Substitutions in a nanobody designed against Cas2

The target was the CRISPR-associated endoribonuclease Cas2 from Thermoprotei, with this sequence: MYLVIYDISDDPLRTKVAAFLKSKGLTRIQYSAFVGKLTSSQLRDVVAGVKLLTRGRDSERLNVQVFPITESQYEQRTVIGKTYGEEDVVVT

The starting binder was a nanobody of 120 residues: QVQLQESGGGLVQAGGSLRLSCAASGSSSSFPIMGWYRQAPGKQRELVAAIASDGFANYANSVKGRFTISRDNAANTVYLQMNSLKPEDTAVYYCNVDVFINLLTSYDYWGQGTQVTVSS

Co-folded model of the target and the binder:
């Protein structure tokens, strides 16, 4: 499975990236963090879509990171506080 | 190595249409991103449209609603349908493909460019 985290200063772009990751079957776990199971082909599609959305923005504060994680590592995570929902995407 | 074969450029009247094609071939069998950029004289090269192998597409704001990008994954070919052309669309249009070596490393390949001229 994969963890996708990002730091994007442009509000419209940040909203587009979140919507895109959700459309690829990833689950939001924080404001700017998504997780999910992806095949190698699906992971390439995710990376391609993020590259398409972020091209030409070299002067902006923009970072996207993708981490391979095991399902066991994810299940063993410690959670403190409340989980963010889809409504947080709309409020940006 | 990747070879790009572009076609479809030319001279057209304002309000007219053109369809650009670009076929990719070579040692790579996967082209995750295919697209079109353009460069007018004295200006920077700009994205026109790009499309991923799953059909996800992104367009420059200046062409939304007028241009449509599509691809044929079996033929490794990308198309740009350009409708309602304006004089400001006049530029050299470049085919671009992105080939992933791995998720951290990719190479961009560029076509030779095809001239599109829109007369008023």

Residues are numbered sequentially along each chain, without an antibody numbering scheme. Every structure, and every judgment of whether a substitution raised, lowered or preserved binding, was computed rather than measured.

The site on Cas2 was mostly helical. It combined nonpolar residues (Phe20, Leu43, Val47, Ala48, Gly49, Leu52 and Leu53) with basic ones (Lys16, Lys24, Arg44, Lys51 and, in a loop, Arg55) and the acidic Asp45. The starting nanobody met it mainly through its three variable loops, the CDRs. Ile33 of CDR1 rested on target Ala48, Lys51 and Leu52, CDR2 covered the region around target Phe20, Lys24 and Leu52, and CDR3 reached from target Leu43 to Arg55. This design served as the first running best, and each mutant was made from, and compared with, the running best of the moment.

Asp98→Lys/Phe100→Ile, both in CDR3, was predicted to weaken binding. Binder Asp98 had formed salt bridges with target Lys51 and Arg55, while binder Phe100 had lain against target Arg44, Val47, Ala48 and Lys51. The mutant could not be placed reliably on Cas2, so there were no new contacts to read. It put a positive charge where two positive partners had been and removed an aromatic ring, and either change could have been costly. Neither was kept.

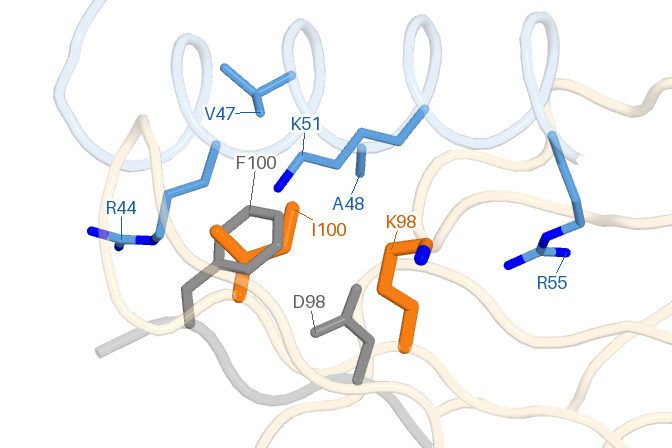
Asp98→Lys/Phe100→Ile is shown with old side chains in gray, new ones in orange, and target Arg44, Val47, Ala48, Lys51 and Arg55 in blue. Each close-up shows one of several predicted models, with close polar atoms joined by dashes; the text follows the consensus of the predictions, so the two can differ.

Phe56→Tyr, in CDR2, yielded a binder expected to grip the target less firmly than the running best. The phenylalanine had nestled among target Phe20, Gly49, Leu52 and Leu53, whereas the mutant gave no trustworthy model of the complex. Tyrosine adds only a hydroxyl, so a reasonable inference is that this nonpolar patch lacked either the room or a hydrogen-bonding partner for it.

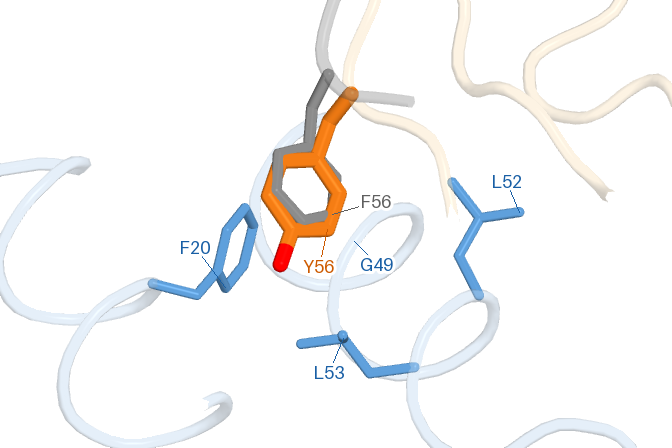
Phe56→Tyr is shown with target Phe20, Gly49, Leu52 and Leu53.

Benchmarked against the running best, the Ser28→Val/Ser29→Thr mutant ranked about equally for predicted binding. Neither CDR1 position made a lasting contact with Cas2 before or after, so the added bulk presumably had nothing to act on. The serines stayed.

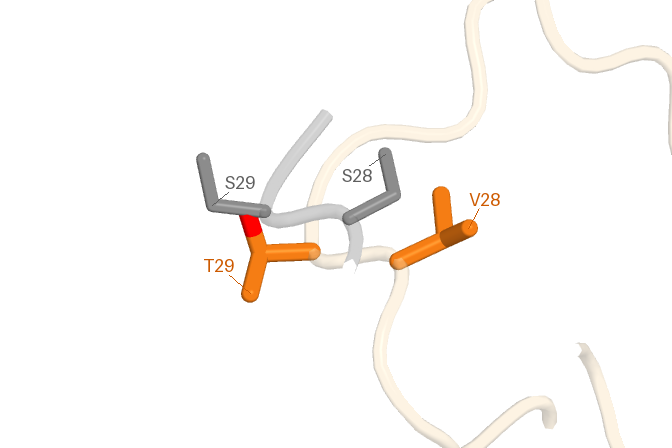
Ser28→Val/Ser29→Thr is shown, with no target residue near enough to draw.

Phe100→Ile on its own weakened modelled binding. The ring's contacts with target Arg44, Val47, Ala48 and Lys51 gave way to an uncertain placement of the whole nanobody. Isoleucine is hydrophobic too, but it is smaller and branches near the backbone, and probably could not cover the same surface. This substitution was therefore harmful even without Asp98→Lys, whose own effect remained unknown.

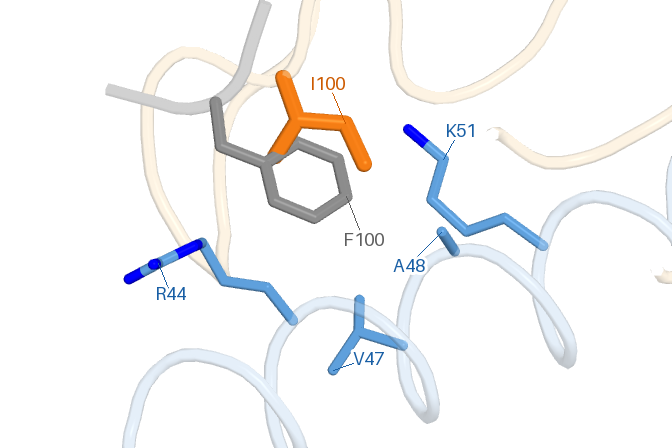
Phe100→Ile is shown with target Arg44, Val47, Ala48 and Lys51.

Ala50→Ile, in CDR2, gave a binder with a looser predicted grip than the running best. The alanine's methyl group had sat against target Leu52, and with isoleucine no dependable binding arrangement emerged. A larger hydrophobic side chain helps only where there is space to fill, and here there may have been none.

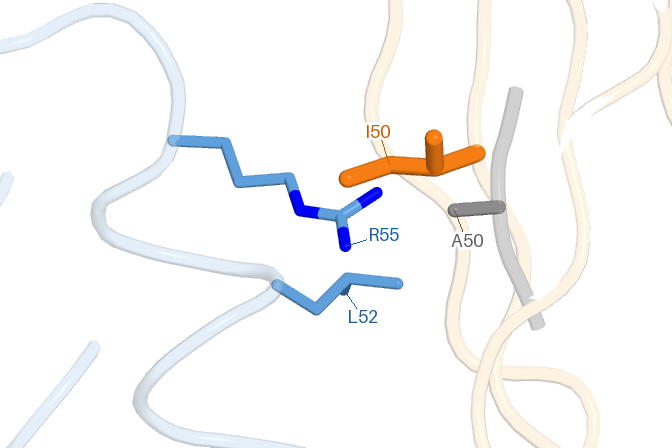
Ala50→Ile is shown with target Leu52 and Arg55.

Set against the running best, the CDR2 mutant Ser53→Arg ranked about the same for computed binding. The serine had only grazed target Asp45. An arginine might in principle pair with that carboxylate, but this one made no persistent contact with Cas2, a reminder that a nearby opposite charge does not guarantee a salt bridge. The starting design remained the running best.

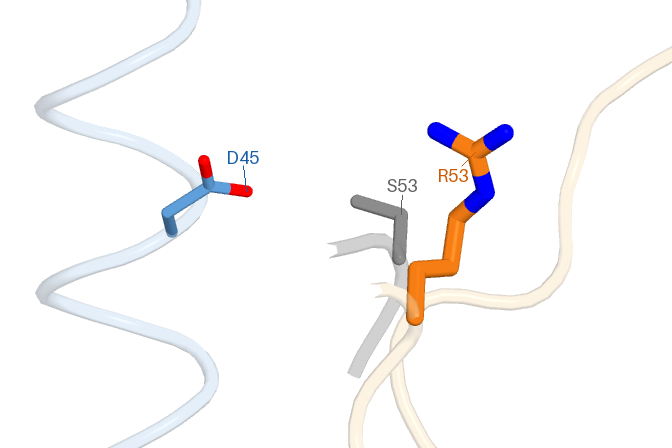
Ser53→Arg is shown with target Asp45.

Ser30→Asp, in CDR1, was predicted to improve binding greatly. The serine had had no stable partner on Cas2, whereas the aspartate formed a salt bridge with target Arg44. The likely benefit was that an idle position now complemented a positive charge of the site, without having to give up a contact of its own. This mutant became the running best.

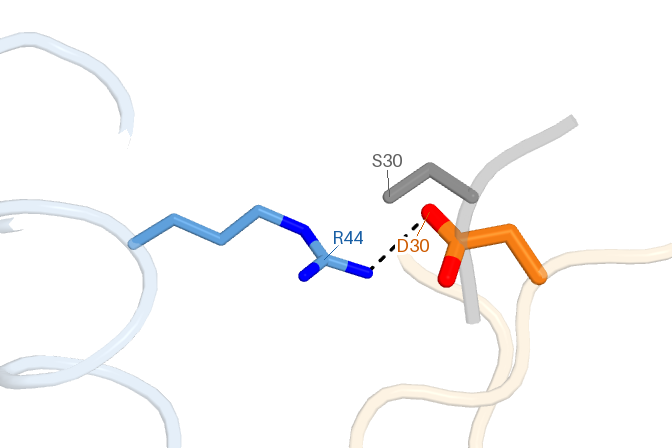
Ser30→Asp is shown with target Arg44.

Asp30→Tyr/Asn96→Asp, in CDR1 and CDR3 respectively, yielded a binder predicted to hold the target less firmly than the running best. At binder position 96, a hydrogen bond to target Arg55 became a salt bridge. At position 30, however, the bridge to target Arg44 was replaced by glancing contact with Arg44 and Asp45, and binder Phe100 also lost its packing against Arg44. The losses around that arginine may have outweighed the new bridge, although neither substitution was tested alone. Both were dropped.

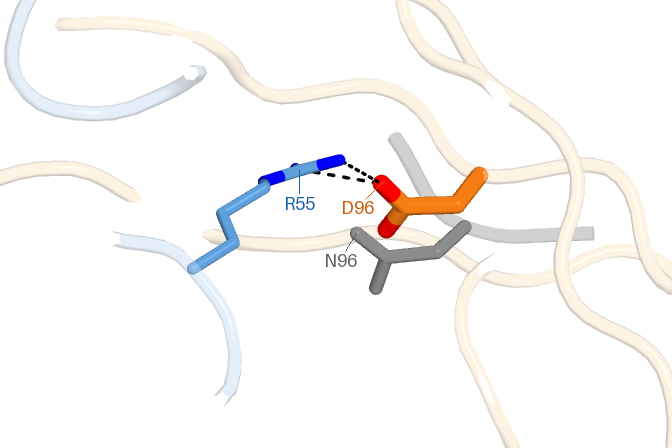
Asn96→Asp is shown with target Arg55.

Compared with the running best, the Phe100→Glu mutant ranked far lower for predicted binding. No reliable complex was obtained. Glutamate might seem a match for target Arg44 and Lys51, but the ring had also covered the nonpolar Val47 and Ala48, and arginine and lysine have hydrocarbon stems that offer packing surface. This position apparently needed broad nonpolar contact more than a complementary charge.

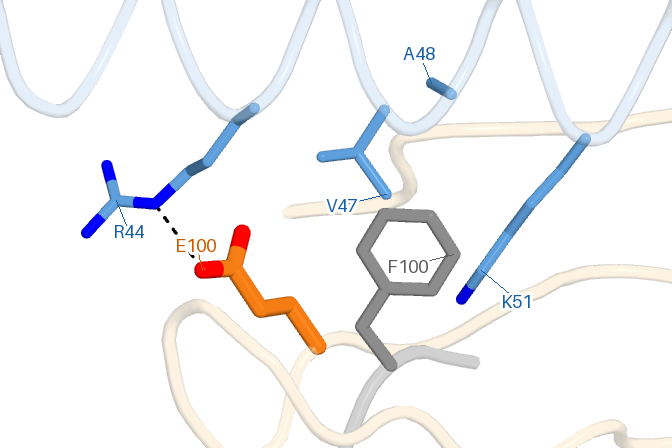
Phe100→Glu is shown with target Arg44, Val47, Ala48 and Lys51.

Phe100→Ile, now made in the design carrying Asp30, greatly weakened computed binding. As before, the nanobody had no well-defined position once the ring was taken from target Arg44, Val47, Ala48 and Lys51. The aspartate in CDR1 evidently could not make up for that loss.

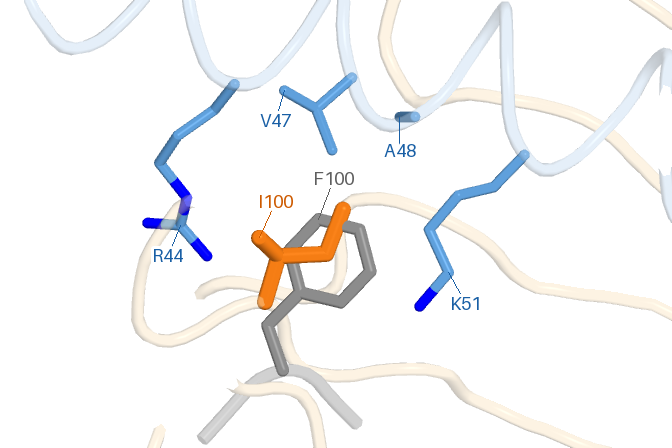
Phe100→Ile is drawn beside target Arg44, Val47, Ala48 and Lys51.

Asn58→Asp, in CDR2, yielded a binder expected to grip the target more firmly than the running best. In that design the asparagine had hydrogen-bonded to target Lys16 and leaned on Leu52 and Leu53. The aspartate made a salt bridge with Lys16 and kept the contact with Leu53, though not with Leu52. Because the two side chains are almost the same shape, the added charge was the probable source of the gain. The mutant, carrying Asp30 and Asp58, became the running best.

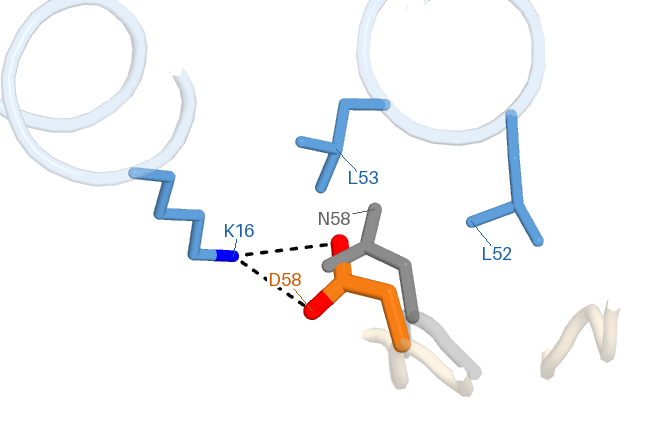
Asn58→Asp is shown with target Lys16, Leu52 and Leu53.

Benchmarked against the running best, the CDR3 mutant Leu104→Ser/Asp108→Leu ranked higher for modelled binding. Neither old residue had been in steady contact with Cas2 at this stage, although binder Asp108 had bridged to target Arg55 in the starting design. The new Ser104 only brushed target Lys51, and Leu108 only brushed Arg55. Nearby, the backbone of binder Leu103 gained a hydrogen bond to target Lys51, while binder Ser106 lost its bond to the same lysine. The loop may have settled differently, but the contacts did not clearly explain the gain, and neither substitution could be credited separately. Both were carried forward in the new running best.

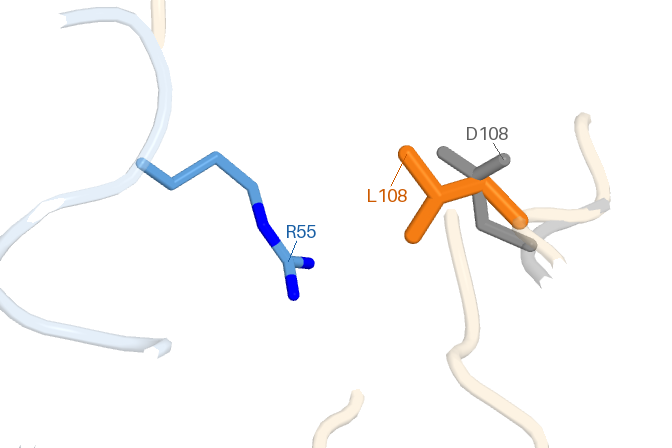
Asp108→Leu is shown with target Arg55.

Phe100→Leu weakened predicted binding. Where the ring had spread over target Arg44, Val47, Ala48 and Lys51, leucine retained only a faint contact with Lys51. The backbone hydrogen bond from binder Leu103 to that lysine disappeared as well. Together with the isoleucine and glutamate mutants, this suggested that the ring's size and flat shape mattered, perhaps also for positioning the rest of the loop.

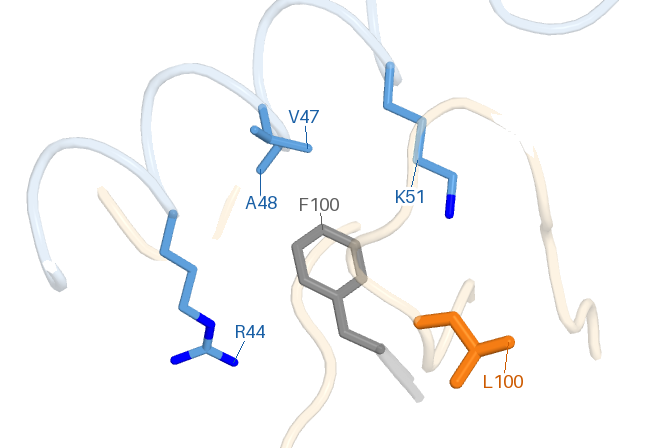
Phe100→Leu is shown with target Arg44, Val47, Ala48 and Lys51.

Leu108→Met gave a binder computed to grip the target about as firmly as the running best. Both side chains merely skimmed target Arg55, so exchanging one medium-sized nonpolar residue for another probably changed little at this marginal position. Leucine was retained.

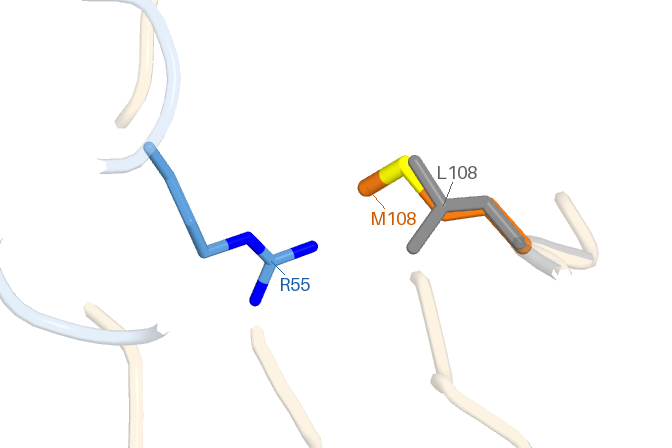
Leu108→Met is shown with target Arg55.

Set against the running best, the Asp30→Ser mutant ranked about equally for predicted binding. Restoring the original serine removed the salt bridge to target Arg44 and put no lasting contact in its place. The contacts did not explain why a substitution that had earlier brought a large gain could now be undone at no clear cost. Possibly the substitutions acquired since had made the bridge dispensable, since a residue's worth can depend on the rest of the sequence. The running best kept Asp30.

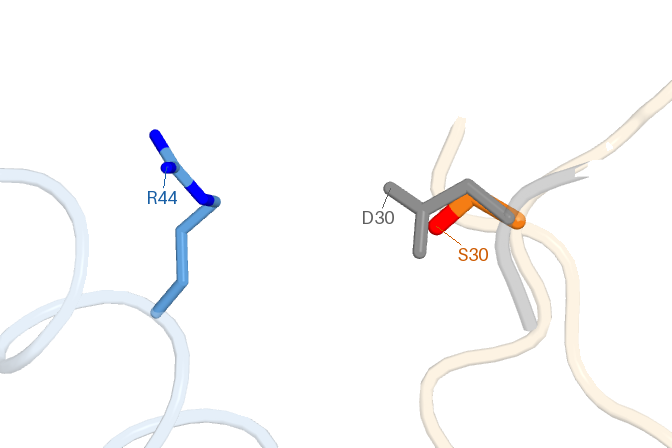
Asp30→Ser is shown with target Arg44.

Phe56→Met was predicted to weaken binding. Methionine still reached target Phe20, Leu52 and Leu53, but it lost the contact with Gly49. Glycine has no side chain and can leave a shallow hollow on a helix, which a flat ring may cover better than a thin, flexible chain. Since tyrosine had also fared worse, the patch seemed to prefer a ring that was wholly nonpolar.

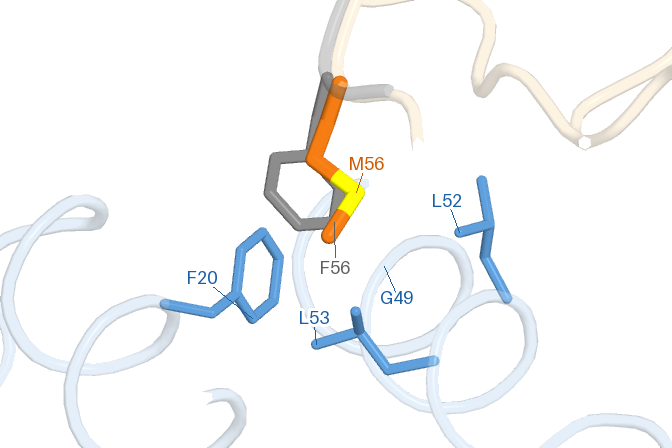
Phe56→Met is shown with target Phe20, Gly49, Leu52 and Leu53.

Asp98→Leu yielded a binder expected to hold the target far less firmly than the running best. The aspartate had by then been bridging to target Arg55 alone, and without it the nanobody could not be positioned with any certainty. Leucine branches much as aspartate does but has no charge and no side-chain hydrogen bonds, which pointed to the carboxylate as the important feature. The earlier double mutant containing Asp98→Lys was consistent with that reading.

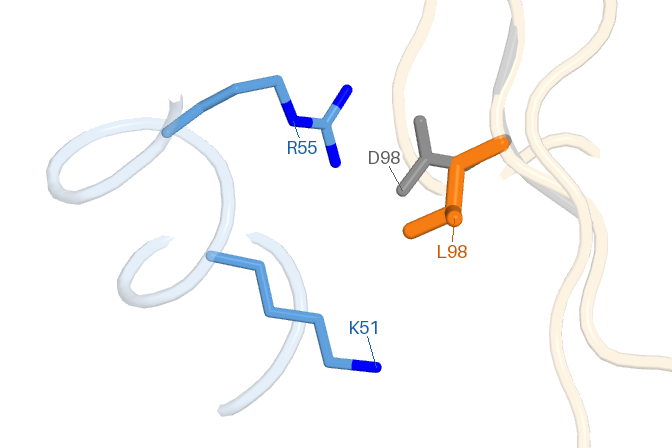
Asp98→Leu is laid onto the earlier design's pose, with target Lys51 and Arg55.

Compared with the running best, the Asp58→Lys mutant ranked lower for computed binding. The new lysine lay against target Leu52 and hydrogen-bonded to the backbone of Leu53, but the salt bridge to target Lys16 was gone. Elsewhere, binder Ile33 lost contact with target Lys51, and binder Asn96 lost its hydrogen bond to target Arg55. Aspartate had now outranked both a neutral and a positive residue here, which supported the idea that pairing with Lys16 mattered.

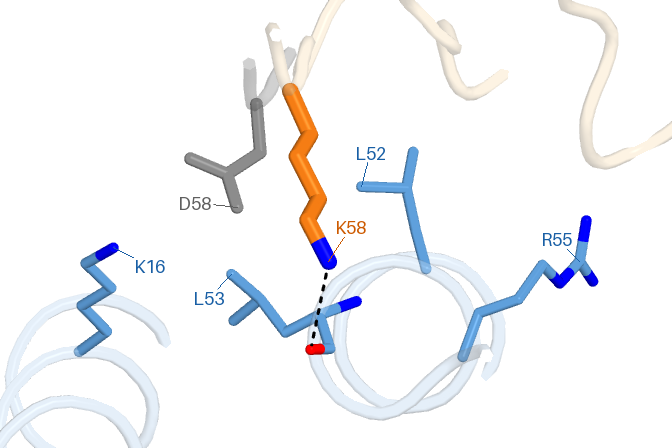
Asp58→Lys is shown with target Lys16, Leu52, Leu53 and Arg55.

Leu103→Trp, in CDR3, weakened modelled binding. Tryptophan touched the same target residues as leucine, Leu43, Arg44 and Val47, but the backbone hydrogen bond to target Lys51 was lost. Target Arg44 gained a hydrogen bond with binder Ser53 and lost its contact with binder Phe100. The bulkier side chain seems to have disturbed its neighbors without finding new partners, and it was not kept.

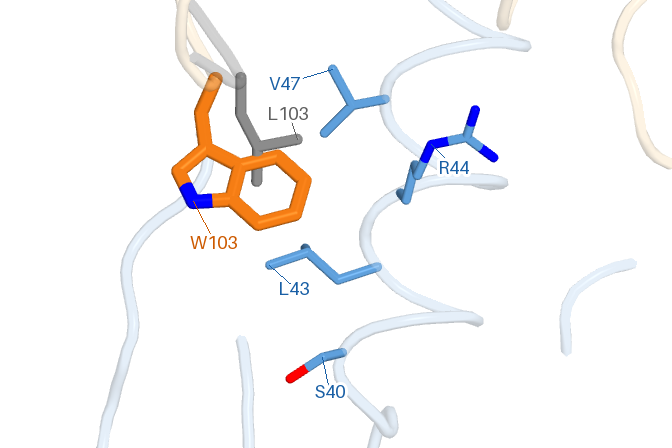
Leu103→Trp is shown with target Ser40, Leu43, Arg44 and Val47.

The best design overall carried Ser30→Asp/Asn58→Asp/Leu104→Ser/Asp108→Leu. It ranked far above the starting nanobody for predicted binding, and its interface was modelled with confidence, although whether it really binds is unknown. Its sequence was: QVQLQESGGGLVQAGGSLRLSCAASGSSSDFPIMGWYRQAPGKQRELVAAIASDGFADYANSVKGRFTISRDNAANTVYLQMNSLKPEDTAVYYCNVDVFINLSTSYLYWGQGTQVTVSS

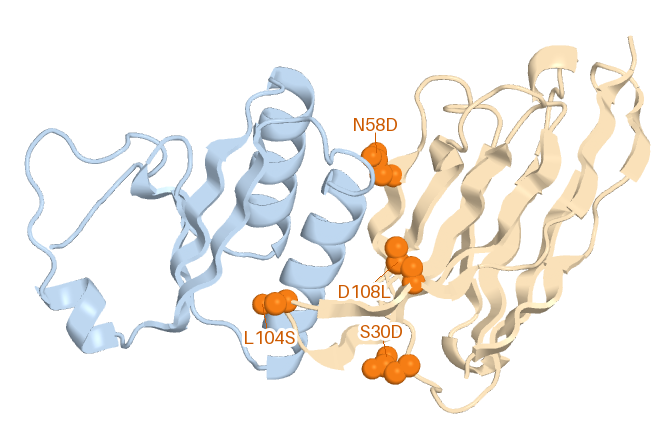
The whole final complex is shown with Cas2 in pale blue, the nanobody in pale orange, and the side chains that differ from the start as orange spheres.

Against this face of Cas2, the predictions favored closely fitted nonpolar side chains accompanied by acidic ones. Two binder phenylalanines appeared to carry much of the packing: Phe56 on target Phe20, Gly49, Leu52 and Leu53, and Phe100 on target Arg44, Val47, Ala48 and Lys51. Every replacement tried for either ranked lower, even the conservative ones. Binder position 50 did better with a small alanine against target Leu52, and position 103 with a leucine whose backbone could bond to target Lys51.

The predictions also favored aspartates facing particular basic residues of the target: binder Asp98 opposite Arg55, Asp58 opposite Lys16, and Asp30 opposite Arg44, though the last helped greatly in one background and was dispensable in another. Binder Ser104 and Leu108 were favored as a pair, with methionine serving about as well at 108, while the substitutions tried at 28, 29 and 53 made little difference. The changes to avoid, on these predictions, were replacing either phenylalanine (even with an acid beside basic target residues), adding bulk at 50 or 103, and removing or reversing the negative charge at 58 or 98.